Side-chain replacements in a nanobody designed against a type-4 uracil-DNA glycosylase

A phenylalanine next to the amino-terminal methionine is the most distinctive residue of this site on the type-4 uracil-DNA glycosylase from Chloroflexota. It lies at the start of a helix, with a leucine-bearing loop nearby. All structures here are models, and every effect on binding is a prediction drawn from them rather than a measurement.

Target sequence: MFELQNIRTQIEKCTLCQIHSSKNKTVPGEGNLTPEIMIIGEAPGKNEDLQGKPFVGAAGKILDQLLSSIKLSRDQVFITNMIKCRPPNNRDPLDQEIDNCANFLNEQIHFLKPKMIVTLGRYSFSKFLPDRLISHDRGKLFKWKNVFIYPVYHPAAALRNSSIKIKLEEDFLGIIKSLKKIKSNPNTKQKNKYKENEQLSSL

Starting nanobody (VHH) sequence: QVQLVESGGGLVQAGDSLRLSCAASGRTSSLQAMGWFRQAPGKERERVASIYLKGDRTDYADSVKGRFTISRDNAKRTLYLQMNTLKPEDTAVYYCAALKSLNTVYWGQGTQVTVSS

Predicted structure:
């Protein structure tokens, strides 16, 4: 738990990739430090870069509405991105930039110990399950190592597409049900020989 | 918004036991974790033990595992550190810390623990 403070300090001092020279503030993440649910987006945008906080722009407003629809607030989940710094002009992060930041995310998952990770968008989903398609697999529960992955579309995609917003609302209603399912079978899945998805997620 | 006051430090001999207390006051309901840190002269401050306030996890530094026990009395808003089998290398200023968020940590003023051989 206090190790998460050390990771935050390392993120703030990080110079591993070219993005560090163009960012304003790092965006380590925020929320519940003992979460059942961890939410992972892709990268900080302009507002996030200026404030040092995840999902505080227009997509963040949609995320807040979605959480509220299932009776959750930001302080009940942990919210972060795959990368902690805003790429110049909000371009997609390069593969090397994702790889350079990946250790911070892996350490955050290790110390937070969430039961479920909700991935927001294709890039975050691909970190865990690279051979799957978000359009097919959204709203379904998958095991990755000792944690479950629940992919949904990125809230930014709902800003200009009401069909995606409807699908996001539907998928968010499934989060609580999926969490209950995880909690009802924790020891059976740990005692079984089912860490096979751990190898699949490394692809 | 949160004040932490440590007590229970002192001078003891190697092998002795000591119990530290940390009284928390103010807006403590938003705290997510508490812990004990220590700083020996010329060294960096290090985590000794920590406790999650919204779960049942405790964590210990390897150097104190099996000897130290962290606990909390919710009614008294007090954090404890029971230190058994003290060694000279445990000599340090011990700090209580409270974690509200990644950006907000509260610190006490510290209490001296000195372990003579």
């Amino acid at each position: 738990m206090f190790e998460l403070q050390n990771i935050r300090t390392q993120i703030e001092k990080c110079t591993l990739c070219q993005i560090h020279s163009s960012k304003n503030k790092t965006v380590p993440g925020e929320g519940n430090l003992t979460p059942e649910i961890m939410i992972i987006g892709e990268a900080p945008g302009k507002n996030e870069d200026l404030q040092g906080k995840p999902f505080v722009g227009a997509a963040g407003k949609i995320l807040d509405q979605l959480l509220s629809s299932i009776k959750l607030s930001r302080d009940q989940v942990f919210i972060t991105n795959m990368i902690k710094c805003r790429p110049p002009n909000n371009r997609d992060p390069l593969d090397q930039e994702i790889d350079n930041c990946a250790n911070f995310l892996n350490e955050q998952i290790h110390f937070l110990k969430p039961k479920m990770i909700v991935t927001l968008g294709r890039y975050s989903f691909s970190k865990f399950l690279p051979d799957r398609l978000i359009s097919h697999d959204r709203g379904k529960l998958f095991k990755w190592k000792n944690v479950f992955i629940y992919p949904v579309y990125h809230p930014a995609a709902a800003l200009r597409n009401s069909s995606i917003k409807i699908k996001l609302e539907e998928d968010f209603l499934g989060i609580i049900k999926s969490l209950k399912k995880i909690k009802s079978n924790p020891n059976t899945k740990q005692k079984n020989k089912y860490k096979e998805n751990e190898q699949l997620s490394s692809l | 918004q949160v004040q932490l006051v440590e007590s229970g430090g002192g001078l003891v001999q190697a092998g002795d036991s000591l119990r530290l207390s940390c009284a928390a006051s103010g807006r403590t309901s938003s705290l997510q974790a508490m812990g004990w840190f220590r700083q020996a002269p010329g060294k960096e401050r290090e985590r000794v033990a920590s406790i999650y306030l919204k779960g049942d996890r405790t964590d210990y530094a390897d150097s104190v595992k099996g000897r130290f026990t962290i606990s909390r009395d919710n009614a008294k808003r007090t954090l404890y550190l029971q230190m058994n089998t003290l060694k000279p290398e445990d000599t340090a200023v011990y700090y209580c810390a409270a974690l509200k968020s990644l950006n907000t940590v509260y610190w006490g003023q510290g209490t001296q623990v000195t372990v003579s051989s």

Residues are numbered sequentially along each chain, not by an antibody scheme. In the starting design, nanobody residues A33, F37, S50, A97 and L99 surround target F2, while framework R47 forms a salt bridge with target E3. CDR3 lies against the helix at target Q5 and R8, and CDR1 meets the loop at target G31 and L33. Each mutant carries one replacement in the nanobody and is compared with the best design so far, initially the starting design.

S101->N changes a CDR3 serine that only grazes target Q5 and L33. Affinity is expected to stay about the same. The asparagine makes no lasting contact with the target, so there seems to be room for a somewhat larger polar group but nothing for it to gain. The serine is kept.

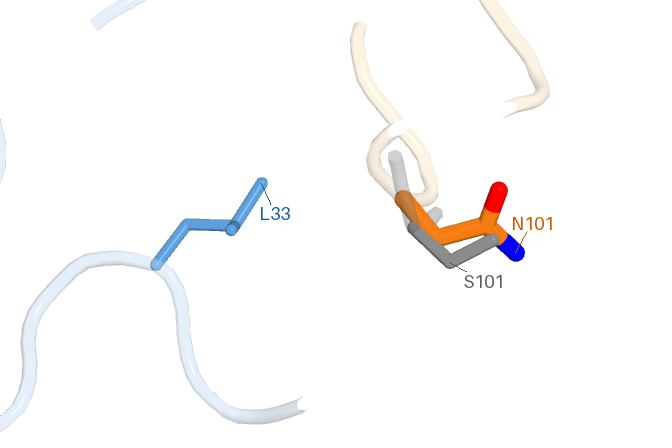
S101->N beside target L33, with the old side chain in gray, the new one in orange and the target in blue. Dashes in these pictures mark polar contacts in a single prediction; the description keeps to bonds found in a majority of the models.

L102->K replaces a CDR3 leucine that packs against target L4, R8, L33 and F78 and hydrogen-bonds through its backbone to Q5. The mutant is expected to reduce affinity greatly and is set aside. It has no reliably modeled binding position. A likely reason is that lysine brings a positive charge into a mostly hydrophobic pocket already bordered by an arginine.

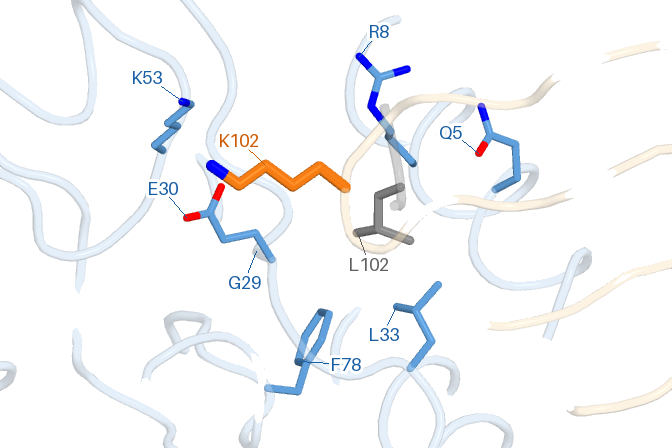
L102->K, laid onto the earlier design's pose, with target Q5, R8, L33 and F78.

L102->V puts a shorter hydrophobic side chain in place of the same leucine, between target L4, R8, L33 and F78. This is expected to reduce affinity sharply, and the leucine stays. The complex cannot be modeled with confidence. Valine is one carbon smaller and may not reach far enough into the pocket.

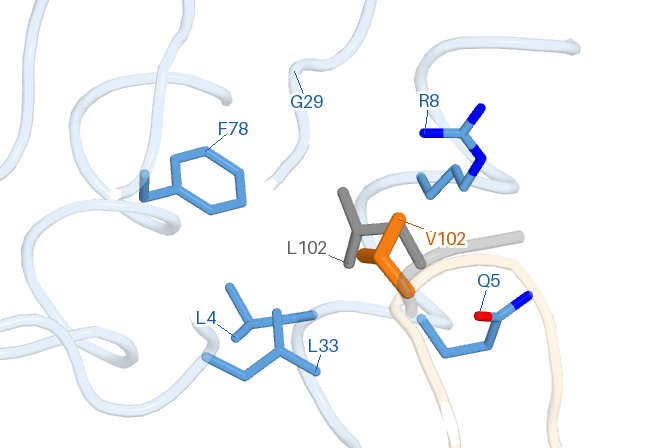
L102->V with target L4, R8, L33 and F78.

L99->N alters the CDR3 leucine that lies against target M1, F2 and L33. The replacement is expected to reduce affinity by a large margin and is dropped. No dependable binding arrangement emerges. Asparagine resembles leucine in shape, but its amide probably gives up water without finding hydrogen-bond partners among these nonpolar side chains.

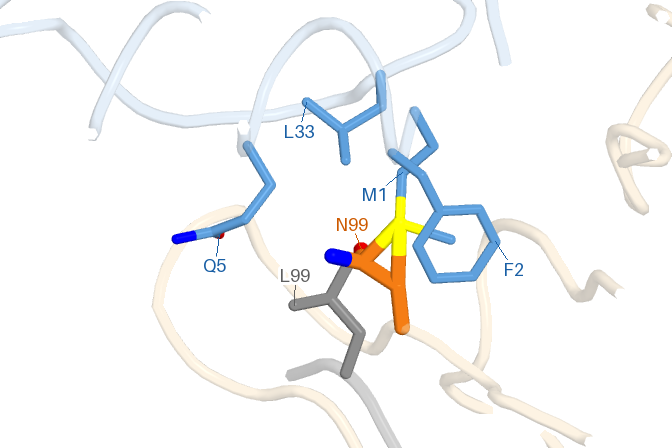
L99->N with target M1, F2, Q5 and L33.

Q32->N shortens a CDR1 glutamine that hydrogen-bonds to the backbone of target G31 and L33 and also rests on L33. The mutant is expected to reduce affinity, so glutamine is retained. Its placement on the target is uncertain. The amide survives, but with one methylene fewer it may fall short of the loop backbone.

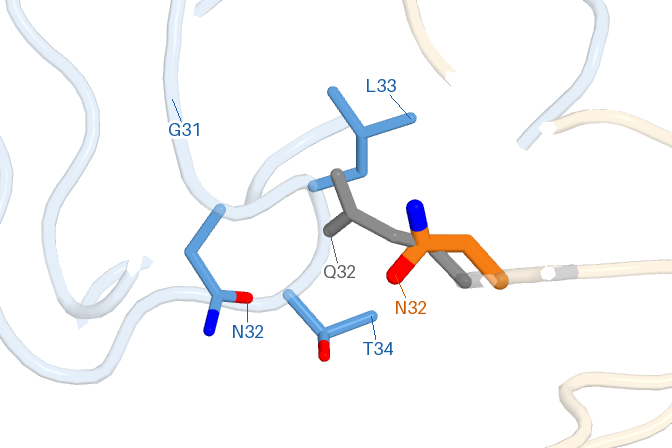
Q32->N beside the target loop from G31 to T34.

L102->F offers an aromatic ring to the pocket of target L4, R8, L33 and F78, where the leucine packs. It is expected to reduce affinity substantially and is not adopted. The modeling does not settle on a convincing complex. The broad, rigid ring may fit poorly, which suggests that shape matters here as well as hydrophobicity.

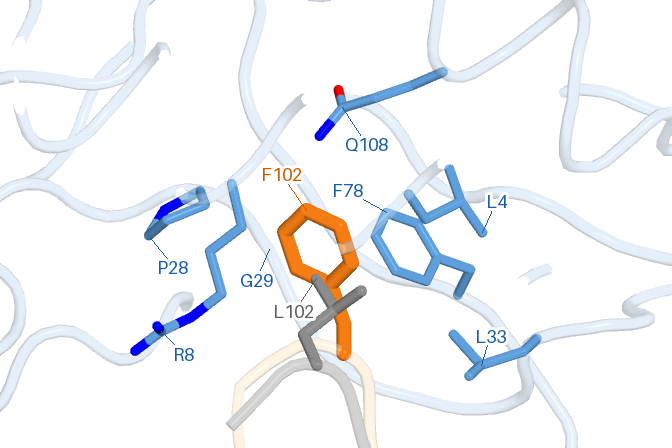
L102->F with target L4, R8, P28, L33 and F78.

G35->K adds a long, positively charged side chain at a CDR1 glycine that is only just in contact with target F2. This replacement is expected to reduce affinity greatly, and glycine remains. No trustworthy docking is obtained. Lysine may intrude on the space that F2 occupies and place a charge there with no suitable partner.

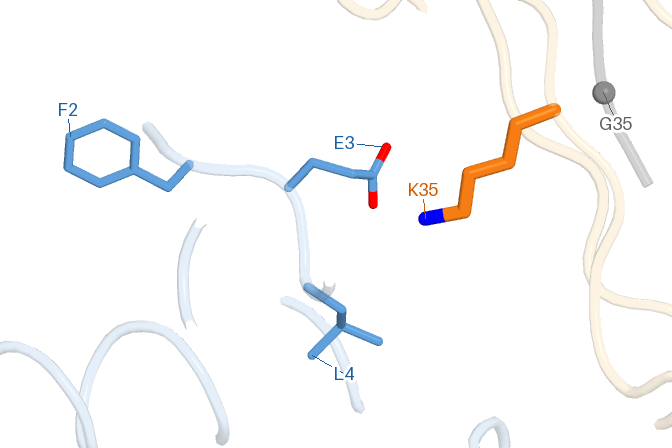
G35->K with target F2, E3 and L4.

G35->F places a ring at the same glycine, on the edge of target F2. The mutant is expected to reduce affinity steeply and is discarded. Its binding position is also unresolved. Two aromatic rings can pack well together, but here they may compete for the same space.

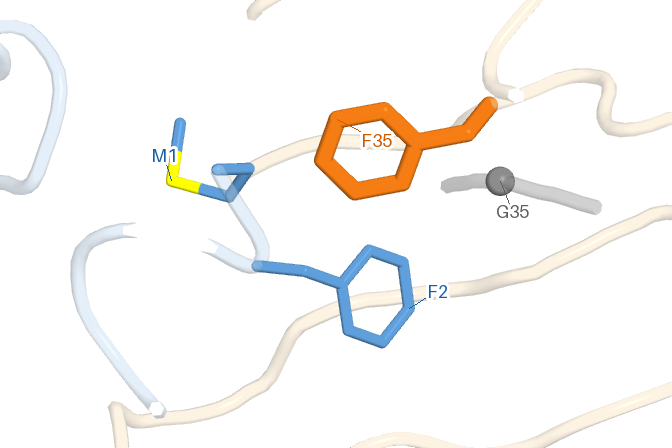
G35->F with target M1 and F2.

S101->G removes the CDR3 serine side chain that brushes target Q5 and L33. This is expected to reduce affinity greatly, so the serine stays. No reliable complex is found, and the serine's faint contacts do not explain why. Since asparagine is tolerated, one possibility is that glycine makes the backbone too flexible next to nanobody L102.

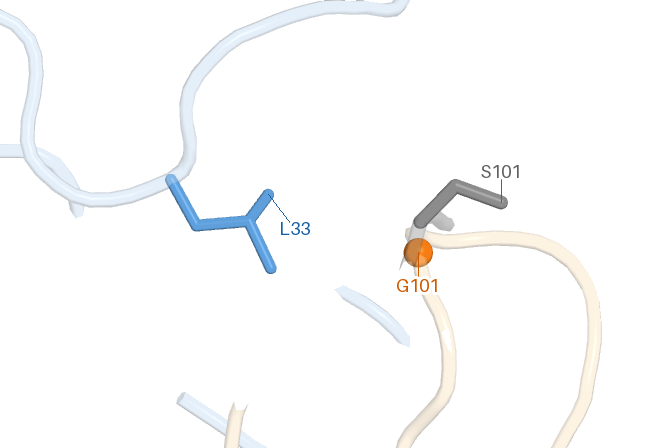
S101->G beside target L33.

G35->E introduces an acid at the glycine that skirts target F2. Affinity is expected to be essentially unchanged, and the replacement is not carried forward. The nanobody shifts on the target, and the glutamate hydrogen-bonds to target Q5. Nanobody R47 trades its salt bridge with E3 for packing on F2 and Q5 and a hydrogen bond to Q5, while nanobody F37 leaves F2 and R57 leaves K113. A large side chain can thus be accommodated here, apparently when new polar contacts repay the cost of rearranging.

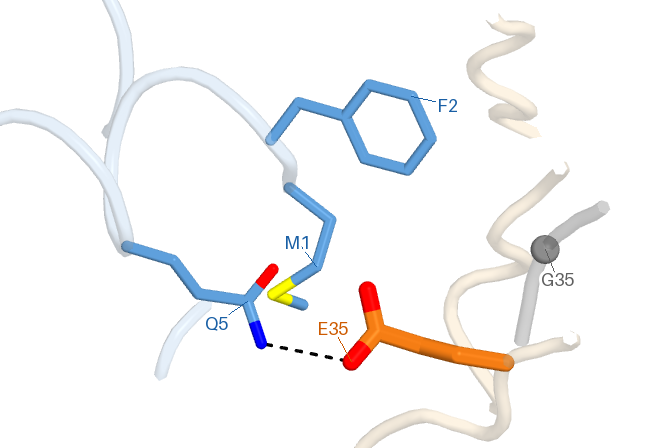
G35->E with target M1, F2 and Q5.

Y52->G removes a CDR2 tyrosine that packs against target M1 and T34 and hydrogen-bonds to the M1 backbone. The mutant is expected to enhance affinity greatly and becomes the best design so far. Glycine itself hardly reaches M1. However, nanobody R57 now packs on M1 and hydrogen-bonds to the backbone of target L112, and nanobody V105 gains contact with F2. Despite its own contacts, the tyrosine was probably keeping other residues from a better fit.

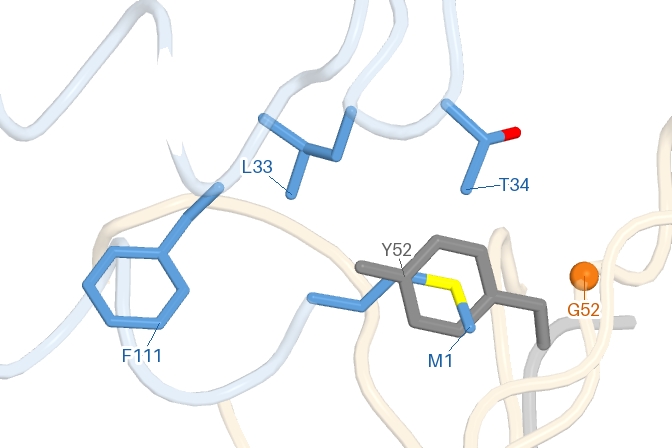
Y52->G with target M1, L33, T34 and F111.

I51->V, made on the design carrying G52, trims a CDR2 isoleucine with only marginal contact to target M1. Little change in affinity is expected, and isoleucine is kept. Valine makes the same faint contact, so the missing methyl group seems to matter little to the interface.

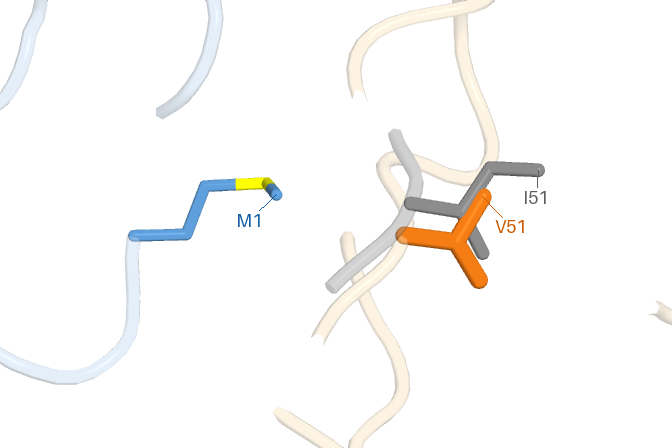
I51->V near target M1.

N103->Y replaces a CDR3 asparagine that, in the current design, both hydrogen-bonds to target R8 and packs against it. The replacement is expected to enhance affinity and joins G52 in the best design so far. Tyrosine loses the hydrogen bond but still packs on R8, and nanobody Q32 gains contact with target N32. An aromatic face suits arginine's flat, charged end and its hydrocarbon stem, and may be worth more than a hydrogen bond that competes with water.

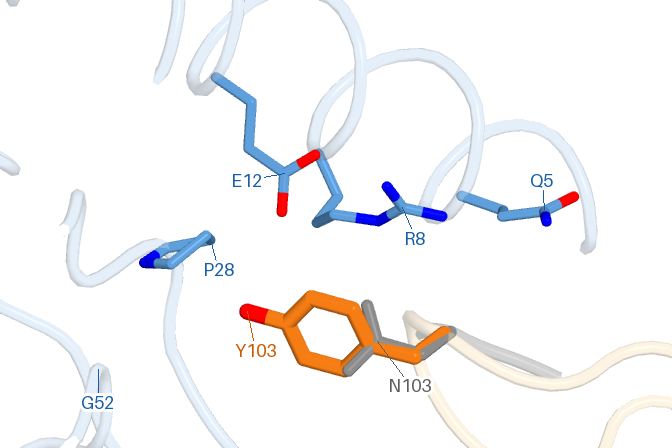
N103->Y with target Q5, R8, E12 and P28.

V105->P changes a CDR3 valine that rests against target F2 and Q5. The mutant is expected to reduce affinity considerably and is not retained. Proline keeps both contacts and nanobody R57 gains packing on target T34, but nanobody Q32 loses its hydrogen bond to the L33 backbone. Proline restricts the backbone and lacks an amide hydrogen, so it may distort CDR3 and alter how the nanobody sits.

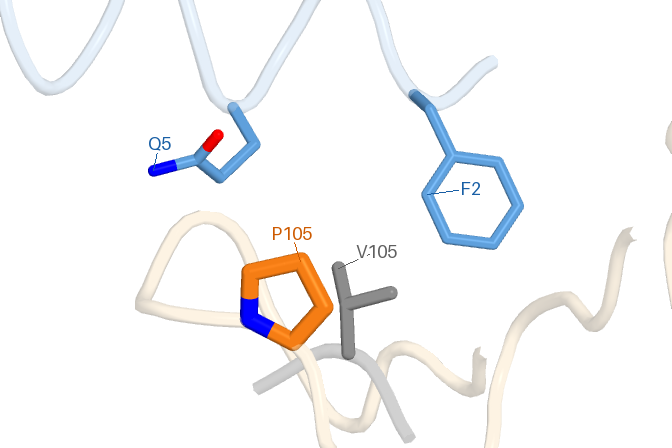
V105->P with target F2 and Q5.

L102->P acts on the leucine that packs against target L4, R8, L33 and F78, and whose backbone now hydrogen-bonds to R8. It is expected to reduce affinity greatly, and the leucine is kept. Proline makes only a glancing contact with R8, the backbone hydrogen bond disappears, and nanobody Q32 no longer packs on target N32. The compact ring probably leaves the pocket unfilled while also constraining the loop.

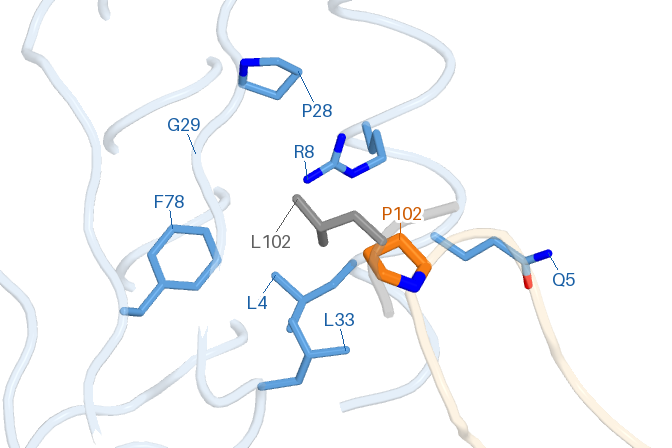
L102->P with target L4, R8, L33 and F78.

L102->I exchanges that leucine, with its contacts to target L4, R8, L33 and F78, for its isomer. Affinity is expected to remain much the same, so the best design so far stands. Isoleucine keeps the packing on L4, R8 and L33 and the backbone bond to R8, and touches P28 instead of F78. Taken together, the replacements here suggest that the pocket accepts an aliphatic side chain of leucine's size, with some freedom in its branching.

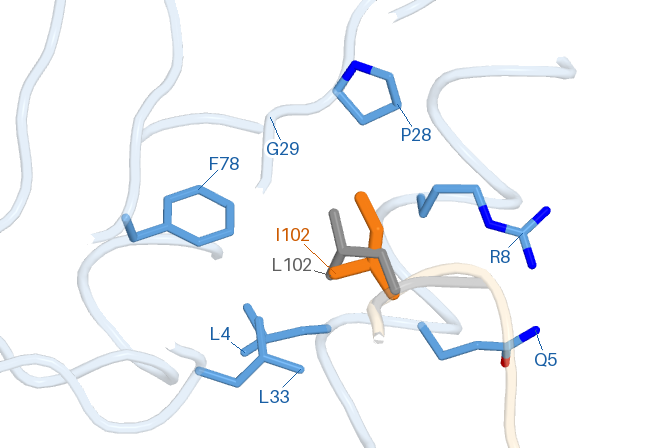
L102->I with target L4, R8, P28, L33 and F78.

V105->S puts a small polar residue in place of the valine that packs on target F2 and Q5. This mutant is expected to enhance affinity and, with G52 and Y103, becomes the best design so far. Serine gives up that packing and hydrogen-bonds to Q5. Nanobody L99 now packs on Q5 as well, and the backbones of nanobody S101 and L102 hydrogen-bond to it, although nanobody Q32 loses contact with target N32. The small hydroxyl side chain seems to let CDR3 close around the glutamine's amide.

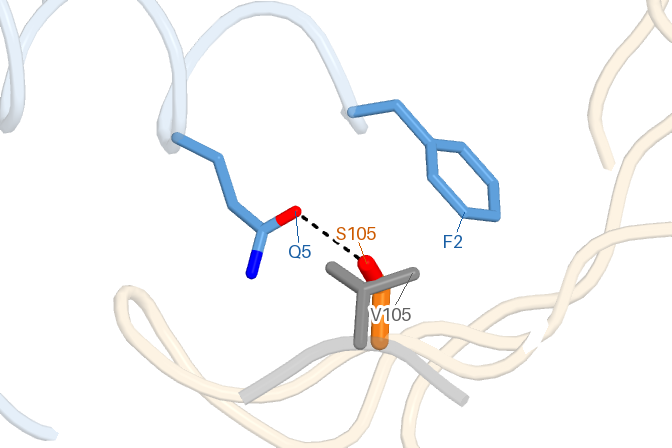
V105->S with target F2 and Q5.

K54->R changes a CDR2 lysine that scarcely meets target D75. No appreciable change in affinity is expected, and lysine is retained. Arginine hydrogen-bonds to the backbone of D75, but such a bond at the rim of the interface probably gains little over hydration.

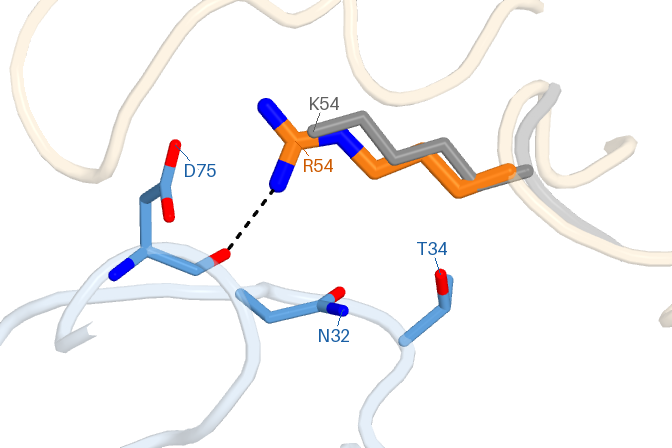
K54->R with target N32, T34 and D75.

The best design overall is Y52->G/N103->Y/V105->S. It is expected to enhance affinity greatly over the starting design, and its interface is modeled with confidence.

Final nanobody sequence: QVQLVESGGGLVQAGDSLRLSCAASGRTSSLQAMGWFRQAPGKERERVASIGLKGDRTDYADSVKGRFTISRDNAKRTLYLQMNTLKPEDTAVYYCAALKSLYTSYWGQGTQVTVSS

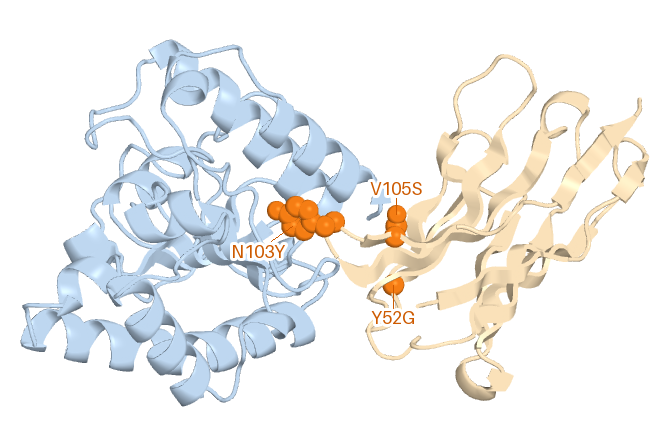
The whole final complex, with the target in pale blue, the nanobody in pale orange and the positions of Y52->G/N103->Y/V105->S as orange spheres.

Against this target, the predictions favor a binder that surrounds the hydrophobic amino terminus and fills the neighboring pocket. Nanobody F37, S50, A97 and L99 enclose target F2, with L99 also bridging M1 and L33, and position 102 needs leucine or isoleucine to pack among target L4, R8 and L33. Around this core, the models prefer glutamine at 32 to reach the backbone of target G31 and L33, tyrosine at 103 against R8, and serine at 105 to join the hydrogen bonds to Q5. Glycine at 52 appears to leave room for nanobody R57 to lie on target M1 and bond to the backbone of F111 and L112, while R47 keeps its salt bridge with E3.

The predictions argue against asparagine at nanobody positions 32 and 99, a charged, shorter or aromatic side chain at 102, glycine at 101, and proline at 102 or 105. At 35 they disfavor lysine and phenylalanine, while glutamate is accommodated with a shift in pose and no expected gain. Conservative replacements at 51 and 54 are predicted to make little difference.